The target is a resolvase/invertase-type recombinase catalytic domain-containing protein from Bacillota.

Target sequence: MRRKKKTIECIEYLSVSAPLDKVDRLEDKQSKYIHEYVKNKEYMIVGTERRHGFSQNDVDRQWHQIVDKIKKKQVDGVIVANMSVITDNLIDAFVKIAQVQAAGGIIVTVDDGRLAMQLRGF

Starting antibody Fv, numbered sequentially along its heavy (H:) and light (L:) chains: VH: QVQLVQSGAEVKKPGASVKVSCKAFGYTDLYYEIHWVRQAPGQGLEWVGWIYMLNGQTNYAQKFQGRVTMTRDTSISTAYMELSRLRSDDTAVYYCARQKTGTNYFDIWGQGTMVTVSS VL: DIQMTQSPSSVSASVGDRVTIACRASESISMNLNWYQQRPGKAPQLLIYAASGLHSGVPSRFSGSGSGTDFTLTINSLQPEDFATYYCQQYYTKYWTFGGGTKLEIK

Here is the predicted structure of the unmutated complex.
Amino acid sequence: MRRKKKTIECIEYLSVSAPLDKVDRLEDKQSKYIHEYVKNKEYMIVGTERRHGFSQNDVDRQWHQIVDKIKKKQVDGVIVANMSVITDNLIDAFVKIAQVQAAGGIIVTVDDGRLAMQLRGF
Amino acid sequence: QVQLVQSGAEVKKPGASVKVSCKAFGYTDLYYEIHWVRQAPGQGLEWVGWIYMLNGQTNYAQKFQGRVTMTRDTSISTAYMELSRLRSDDTAVYYCARQKTGTNYFDIWGQGTMVTVSS
Amino acid sequence: DIQMTQSPSSVSASVGDRVTIACRASESISMNLNWYQQRPGKAPQLLIYAASGLHSGVPSRFSGSGSGTDFTLTINSLQPEDFATYYCQQYYTKYWTFGGGTKLEIK
């Protein structure tokens, strides 16, 4: 044990609704948006996942991989611009939030702030 | 157009410290990490850590915790790596490399800085 | 930390040969693996990202495959400029690690 942890280490998840020839550039811009949000906060971005225009099934798979990293204590949480970039289904959004929380993690949306972040501090 | 230029070679004695600089040219913002990767003569690559240019957050390899300090000066787009309590096995070429925002790889590398530690 | 083991440590081959280089992770890293090429006296350059993605400007004779713990870099029809040292690198955890390298030498 080398230090007391004061930062929340997160994976950013990047997803935009855009034609494939523009998706990478717009995801780059979204990454800058997320980094600007966290620059003076307790978060640190230690990894990146991109949708790259993939299907909802692929998003679900990527999300499970992030949740697994949280279970393994490799990261503390996940940051997204908002939940609509992950899913347009309200029930699915609650399921995905619950998966992160059940793994002991924190989920943050830049547009809505820290979703259920108080649950982690319990 | 975009490039990283490092400071010149250093010769140090055991127990000293060395500070290597990495200046970025052609960049328009601070949304990137500068990583440091070293390579002892005839050996492989070894990751040292990174600093995020926007806010100065750092992430160090476990091996270097307590001996490495990374800093930056945003006004001149320059990152620094300082390694203290040098030993002969710290002799290596030290590279800086940029992690492109939103990626997980190094897209641009500096030319390398040779640091020689000899008694 | 995740240990990355490359094999072989060196290989001799001729122009036109097909070469396969292996990289094994000490635990599953999904597809979170890059391959770099380092020519003598030069800084490394990215070849393959995310196990199989070909970086812009890299010739199509390079390919990457694998997931989990076992990964492969394949070079089809070696060219003179391909004689270099090759490194795999994982980014699955916040502590990035390189393999020990595979030196590809001209026969």

Every structure and every effect on binding described here comes from computation rather than measurement.

The first design puts tryptophan in place of L:Lys94. Binding-wise, this variant is predicted to be severely impaired relative to the starting antibody, which remains the baseline. The lysine forms a salt bridge with the target's Glu9 and rests against Val46 (unprefixed residues are always the target's). With tryptophan, the antibody cannot be placed reliably on the target, so the new contacts are unknown. Both the lost charge and the added bulk are plausible causes.

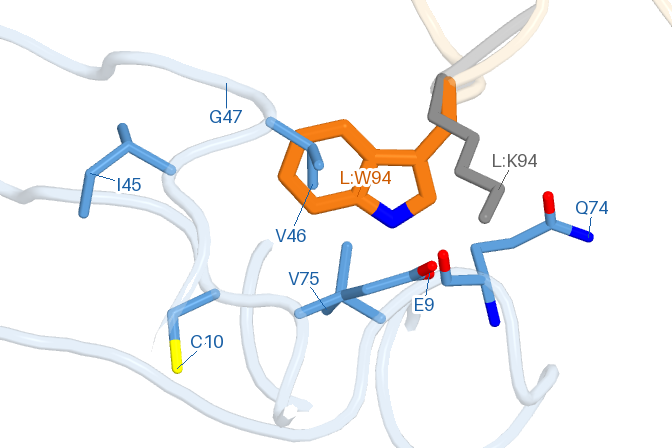
Tryptophan in place of L:Lys94, overlaid on the baseline pose, with the old side chain gray, the new one orange and target residues, including Glu9 and Val46, blue. Dashes in these pictures mark polar contacts in a single prediction; a bond that most other predictions lack is treated as absent in the text.

If tyrosine is engineered in place of L:Ser30, the target is expected to find the antibody a looser partner. Serine only grazes Gln65, whereas tyrosine lies against Gln65 and Asp68 and hydrogen-bonds to the latter, as L:Tyr92 now does too. Elsewhere, however, H:Asn55 loses its packing against Lys39, and L:Lys94 against Val46. The local gains may come at the expense of the wider fit, and the edit is dropped.

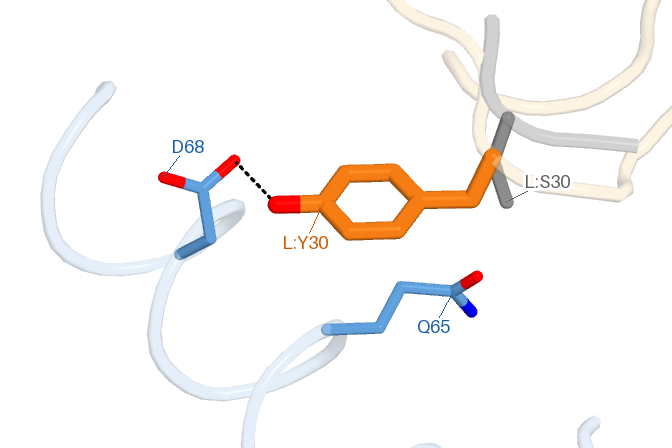
Tyrosine in place of L:Ser30, beside Gln65 and Asp68.

The next design combines glutamate in place of H:Asn55 with tyrosine in place of H:Asn104. According to the prediction, it binds far worse than the baseline. Both asparagines hydrogen-bond to the target's backbone, H:Asn55 at Lys39 and H:Asn104 at Thr48, a job that suits a compact amide. The variant yields no trustworthy complex, and this design cannot divide the blame between its edits. Neither is kept.

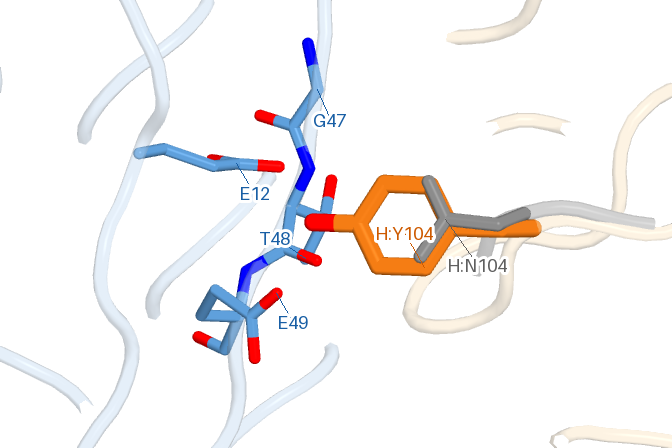
Tyrosine in place of H:Asn104, overlaid on the baseline pose near Glu12, Gly47, Thr48 and Glu49.

With leucine in place of H:Phe106, predicted binding is improved. Neither side chain makes a lasting contact with the target from this spot in the third heavy-chain loop. Farther away, H:Tyr52 gains a hydrogen bond to His35, while H:Asn55 loses its packing against Lys39. The smaller residue may let the loops settle differently, though the contacts do not establish why it helps. This design becomes the baseline.

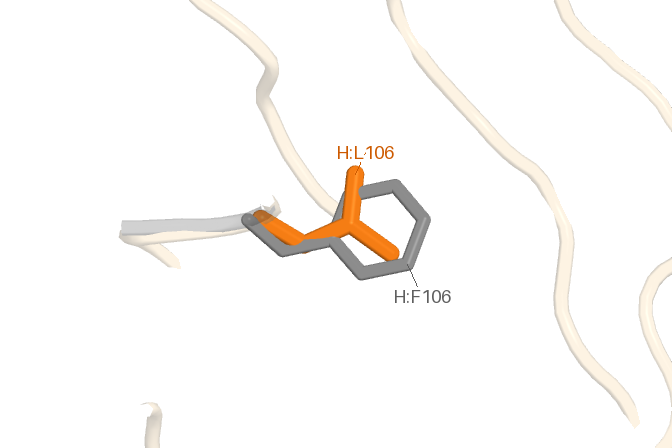
Leucine in place of H:Phe106, with no target residue near enough to draw.

Given tyrosine in place of H:Gln57, the antibody is expected to be an essentially unchanged partner. Glutamine hydrogen-bonds to the backbone of Tyr43 and leans on Met44. Tyrosine keeps the Met44 contact, reaches Thr7 and Glu9, and trades the backbone bond for one to Glu9. Other contacts shift in both directions: H:Trp50 gains Val46, for example, while H:Asn55 loses its backbone bond. The changes appear to cancel, and glutamine stays.

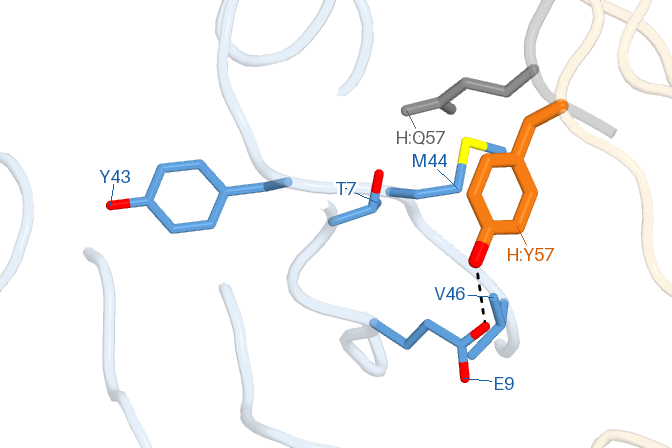
Tyrosine in place of H:Gln57, among Thr7, Glu9, Tyr43 and Met44.

The design with glutamate in place of L:Asn32 is predicted to bind better than the baseline. The asparagine only brushes Glu49 and Lys69, but glutamate forms a salt bridge with Lys69, on a target helix. It also brings its negative charge close to Glu49. The attraction apparently outweighs that repulsion, and the edit joins H:Leu106 in the baseline.

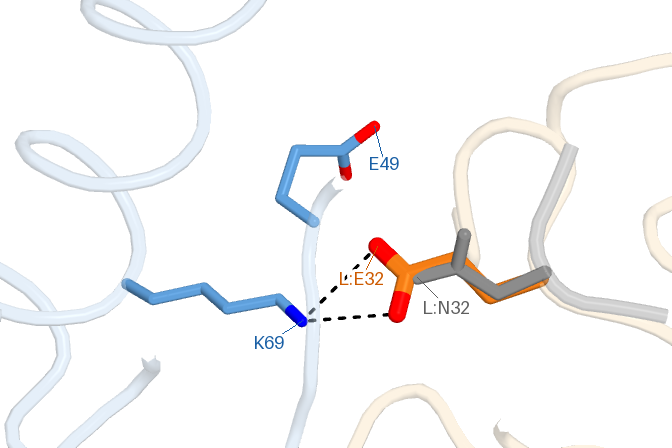
Glutamate in place of L:Asn32, with Glu49 and Lys69.

Proline in place of H:Thr101 leaves computed binding impaired. In the baseline, threonine sits against His35. Proline instead meets Lys32 on the same helix, and His35 also loses its hydrogen bond with H:Tyr52 and its contact with H:Leu54. Proline restricts the backbone and may disturb how the loops gather around this histidine. Threonine is retained.

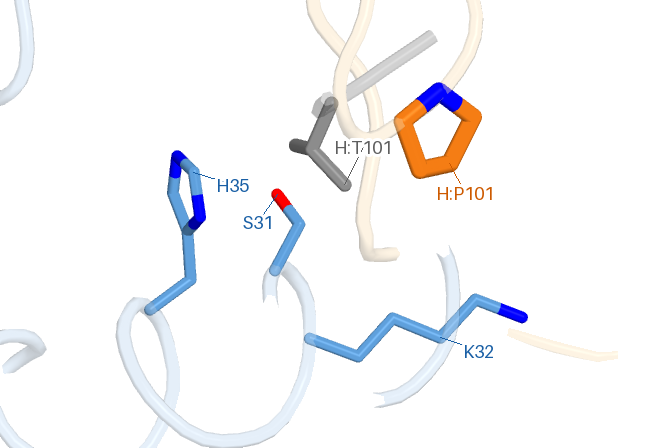
Proline in place of H:Thr101, alongside Ser31, Lys32 and His35.

If proline is put in place of H:Asn55, the target is predicted to find the antibody a much looser partner. In the current baseline, this asparagine both touches Lys39 and hydrogen-bonds to its backbone. Proline keeps the touch but cannot donate a hydrogen bond. Neighbouring H:Leu54 comes away from His35 and Lys39, suggesting a distorted second heavy-chain loop, and L:Lys94 leaves Val46. A new salt bridge from H:Lys100 to Asp28 evidently cannot compensate, so the baseline stands.

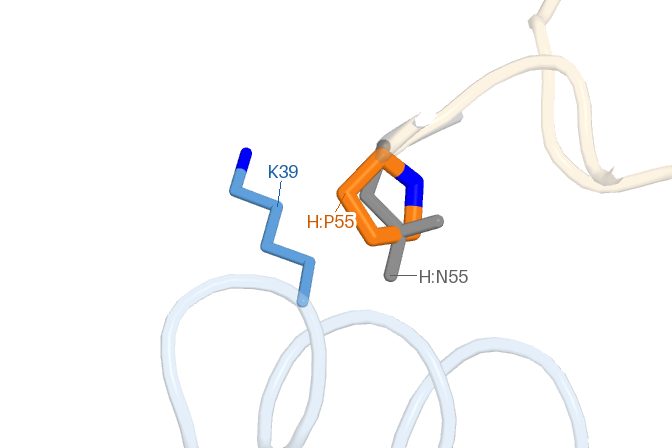
Proline in place of H:Asn55, next to Lys39.

Arginine in place of L:Tyr92 gives a design that, according to the prediction, binds far worse than the baseline. Tyrosine lies along Lys69 and hydrogen-bonds to Lys72. Arginine preserves the packing and a main-chain bond to Lys69, and even adds a salt bridge with Asp68. However, it loses the bond to Lys72 and sets a positive charge near both lysines, which probably costs more than the bridge earns. The edit is discarded.

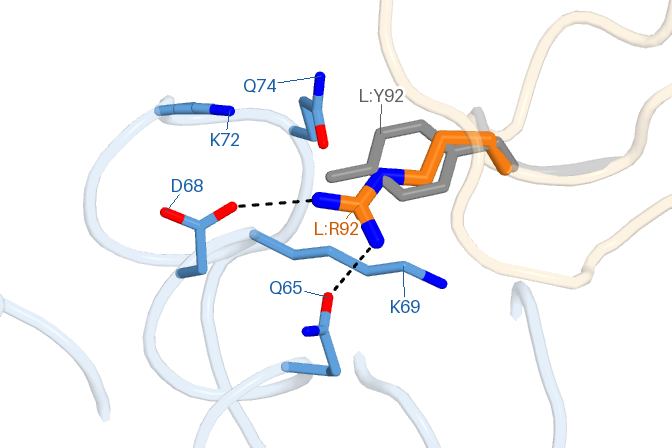
Arginine in place of L:Tyr92, near Asp68, Lys69 and Lys72.

Another design pairs aspartate in place of H:Tyr31 with glutamine in place of L:Tyr92. Its modelled binding is greatly impaired, and no dependable arrangement of the complex emerges. H:Tyr31 normally nestles against Lys32 and His35 and hydrogen-bonds to Glu36, which the shorter, negative aspartate might repel. Glutamine, meanwhile, removes the ring that lies along Lys69. Either edit or both could be responsible, and both tyrosines stay.

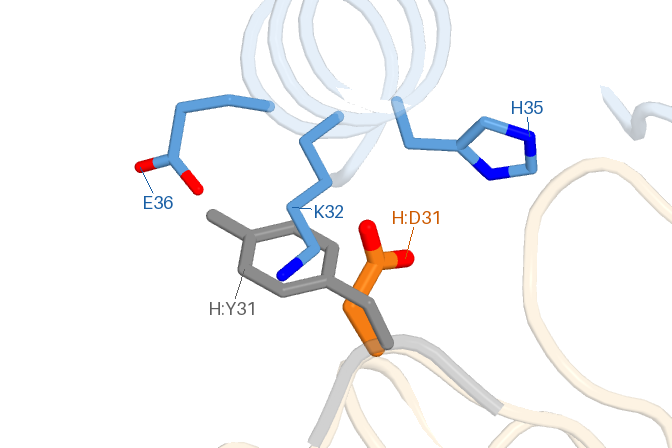
Aspartate in place of H:Tyr31, overlaid on the baseline pose by Lys32, His35 and Glu36.

With glutamine in place of H:Leu54, the antibody is expected to be a looser partner. Leucine touches both His35 and Lys39, whereas glutamine touches only Lys39. The hydrogen bonds from H:Tyr52 to His35 and from H:Asn55 to the Lys39 backbone disappear as well. A nonpolar side chain seems better at seating this loop against the helix, and leucine is kept.

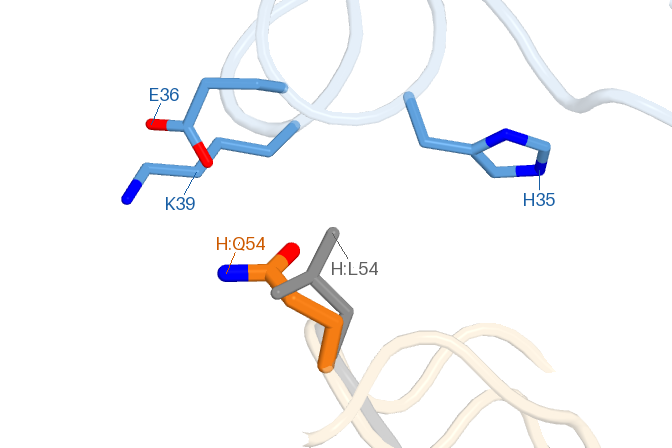
Glutamine in place of H:Leu54, with His35, Glu36 and Lys39.

The design with phenylalanine in place of H:Asn104 is computed to bind far worse than the baseline. Its placement on the target is too uncertain to read contacts from, but a phenyl ring cannot reproduce the asparagine's hydrogen bond to the Thr48 backbone. Along with the earlier design carrying tyrosine here, this suggests that large rings fit poorly against this target strand. Asparagine remains.

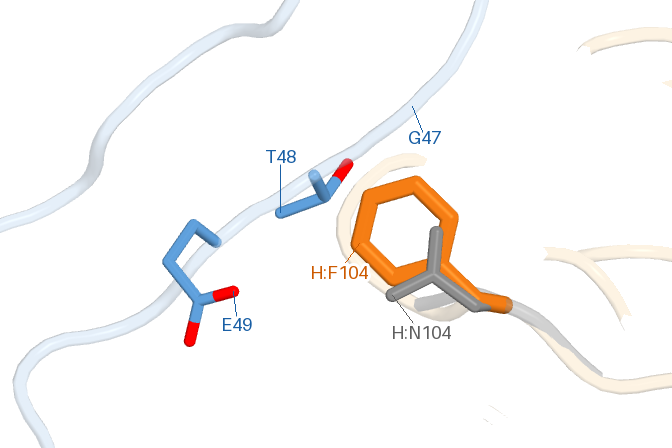
Phenylalanine in place of H:Asn104, overlaid on the baseline pose beside Gly47, Thr48 and Glu49.

Tyrosine in place of H:Glu33 comes together with leucine in place of H:Tyr52. Binding-wise, the variant is predicted to be improved. The glutamate hardly reaches His35, while the new tyrosine hydrogen-bonds to both His35 and the backbone of Ile45. H:Leu52 gives up the old tyrosine's hydrogen bond and most of its contact with His35. In effect, the histidine changes partners and a backbone bond is added. Leucine may make room for the new ring, but neither edit is tested alone. Both enter the baseline.

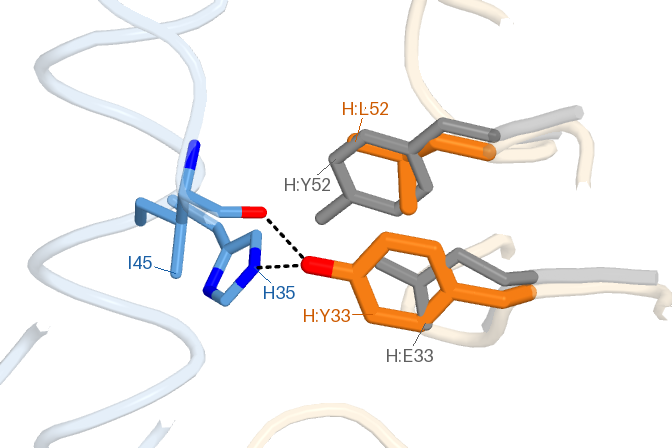
Tyrosine in place of H:Glu33 and leucine in place of H:Tyr52, with His35 and Ile45.

If serine is engineered in place of both H:Gly102 and L:Met31, the target is expected to find the antibody much the same partner. The glycine's backbone hydrogen-bonds to Ser31 and Arg50. H:Ser102 keeps the Ser31 bond and exchanges Arg50 for Asp28, while neither residue at L:31 holds steady contact. H:Lys100 gains a salt bridge to Asp28 and H:Thr101 bonds to Ser31, but H:Tyr33 loses its bonds to His35 and Ile45. The trade looks even, and neither edit is carried forward.

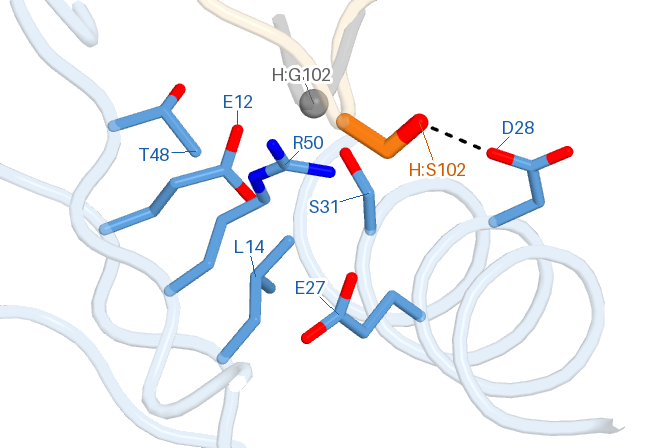
Serine in place of H:Gly102, with target residues including Asp28, Ser31 and Arg50.

The best design overall therefore carries H:Tyr33, H:Leu52, H:Leu106 and L:Glu32. It is predicted to bind far better than the starting antibody, and its interface is modelled with confidence.

Final sequence: VH: QVQLVQSGAEVKKPGASVKVSCKAFGYTDLYYYIHWVRQAPGQGLEWVGWILMLNGQTNYAQKFQGRVTMTRDTSISTAYMELSRLRSDDTAVYYCARQKTGTNYLDIWGQGTMVTVSS VL: DIQMTQSPSSVSASVGDRVTIACRASESISMELNWYQQRPGKAPQLLIYAASGLHSGVPSRFSGSGSGTDFTLTINSLQPEDFATYYCQQYYTKYWTFGGGTKLEIK

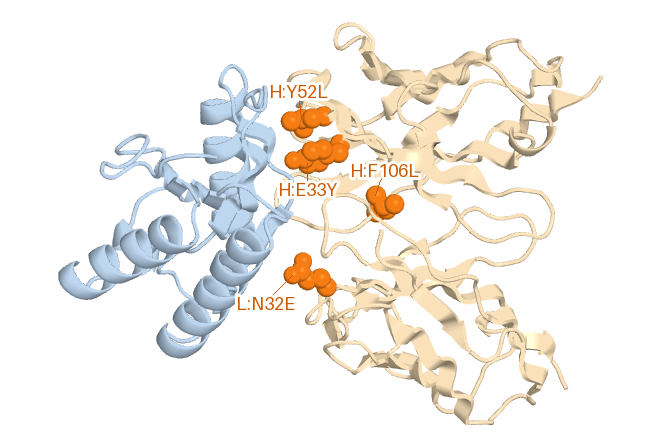
The whole final complex, with the target pale blue, the antibody pale orange and side chains that differ from the start as orange spheres.

Along the target helix from Ser31 to Lys39, the predictions favor tyrosine at H:33 paired with leucine at H:52, nonpolar leucine at H:54 and threonine at H:101. The best design also keeps the ring of H:Tyr31 there, and a salt bridge from H:Asp29 to Lys32. Compact amides at H:55 and H:104 suit the target's exposed backbone, while H:Trp50 and H:Gln57 cover Met44. Away from direct contact, leucine is preferred to phenylalanine at H:106. On the light chain, the predictions favor a negative charge at L:32 for Lys69, a positive one at L:94 for Glu9, and neutral tyrosine at L:92 beside Lys69 and Lys72.

They disfavor proline at H:55 or H:101, large rings at H:104, L:30 or L:94, and positive charge at L:92. Above all, they favor new contacts that leave the rest of the interface largely in place.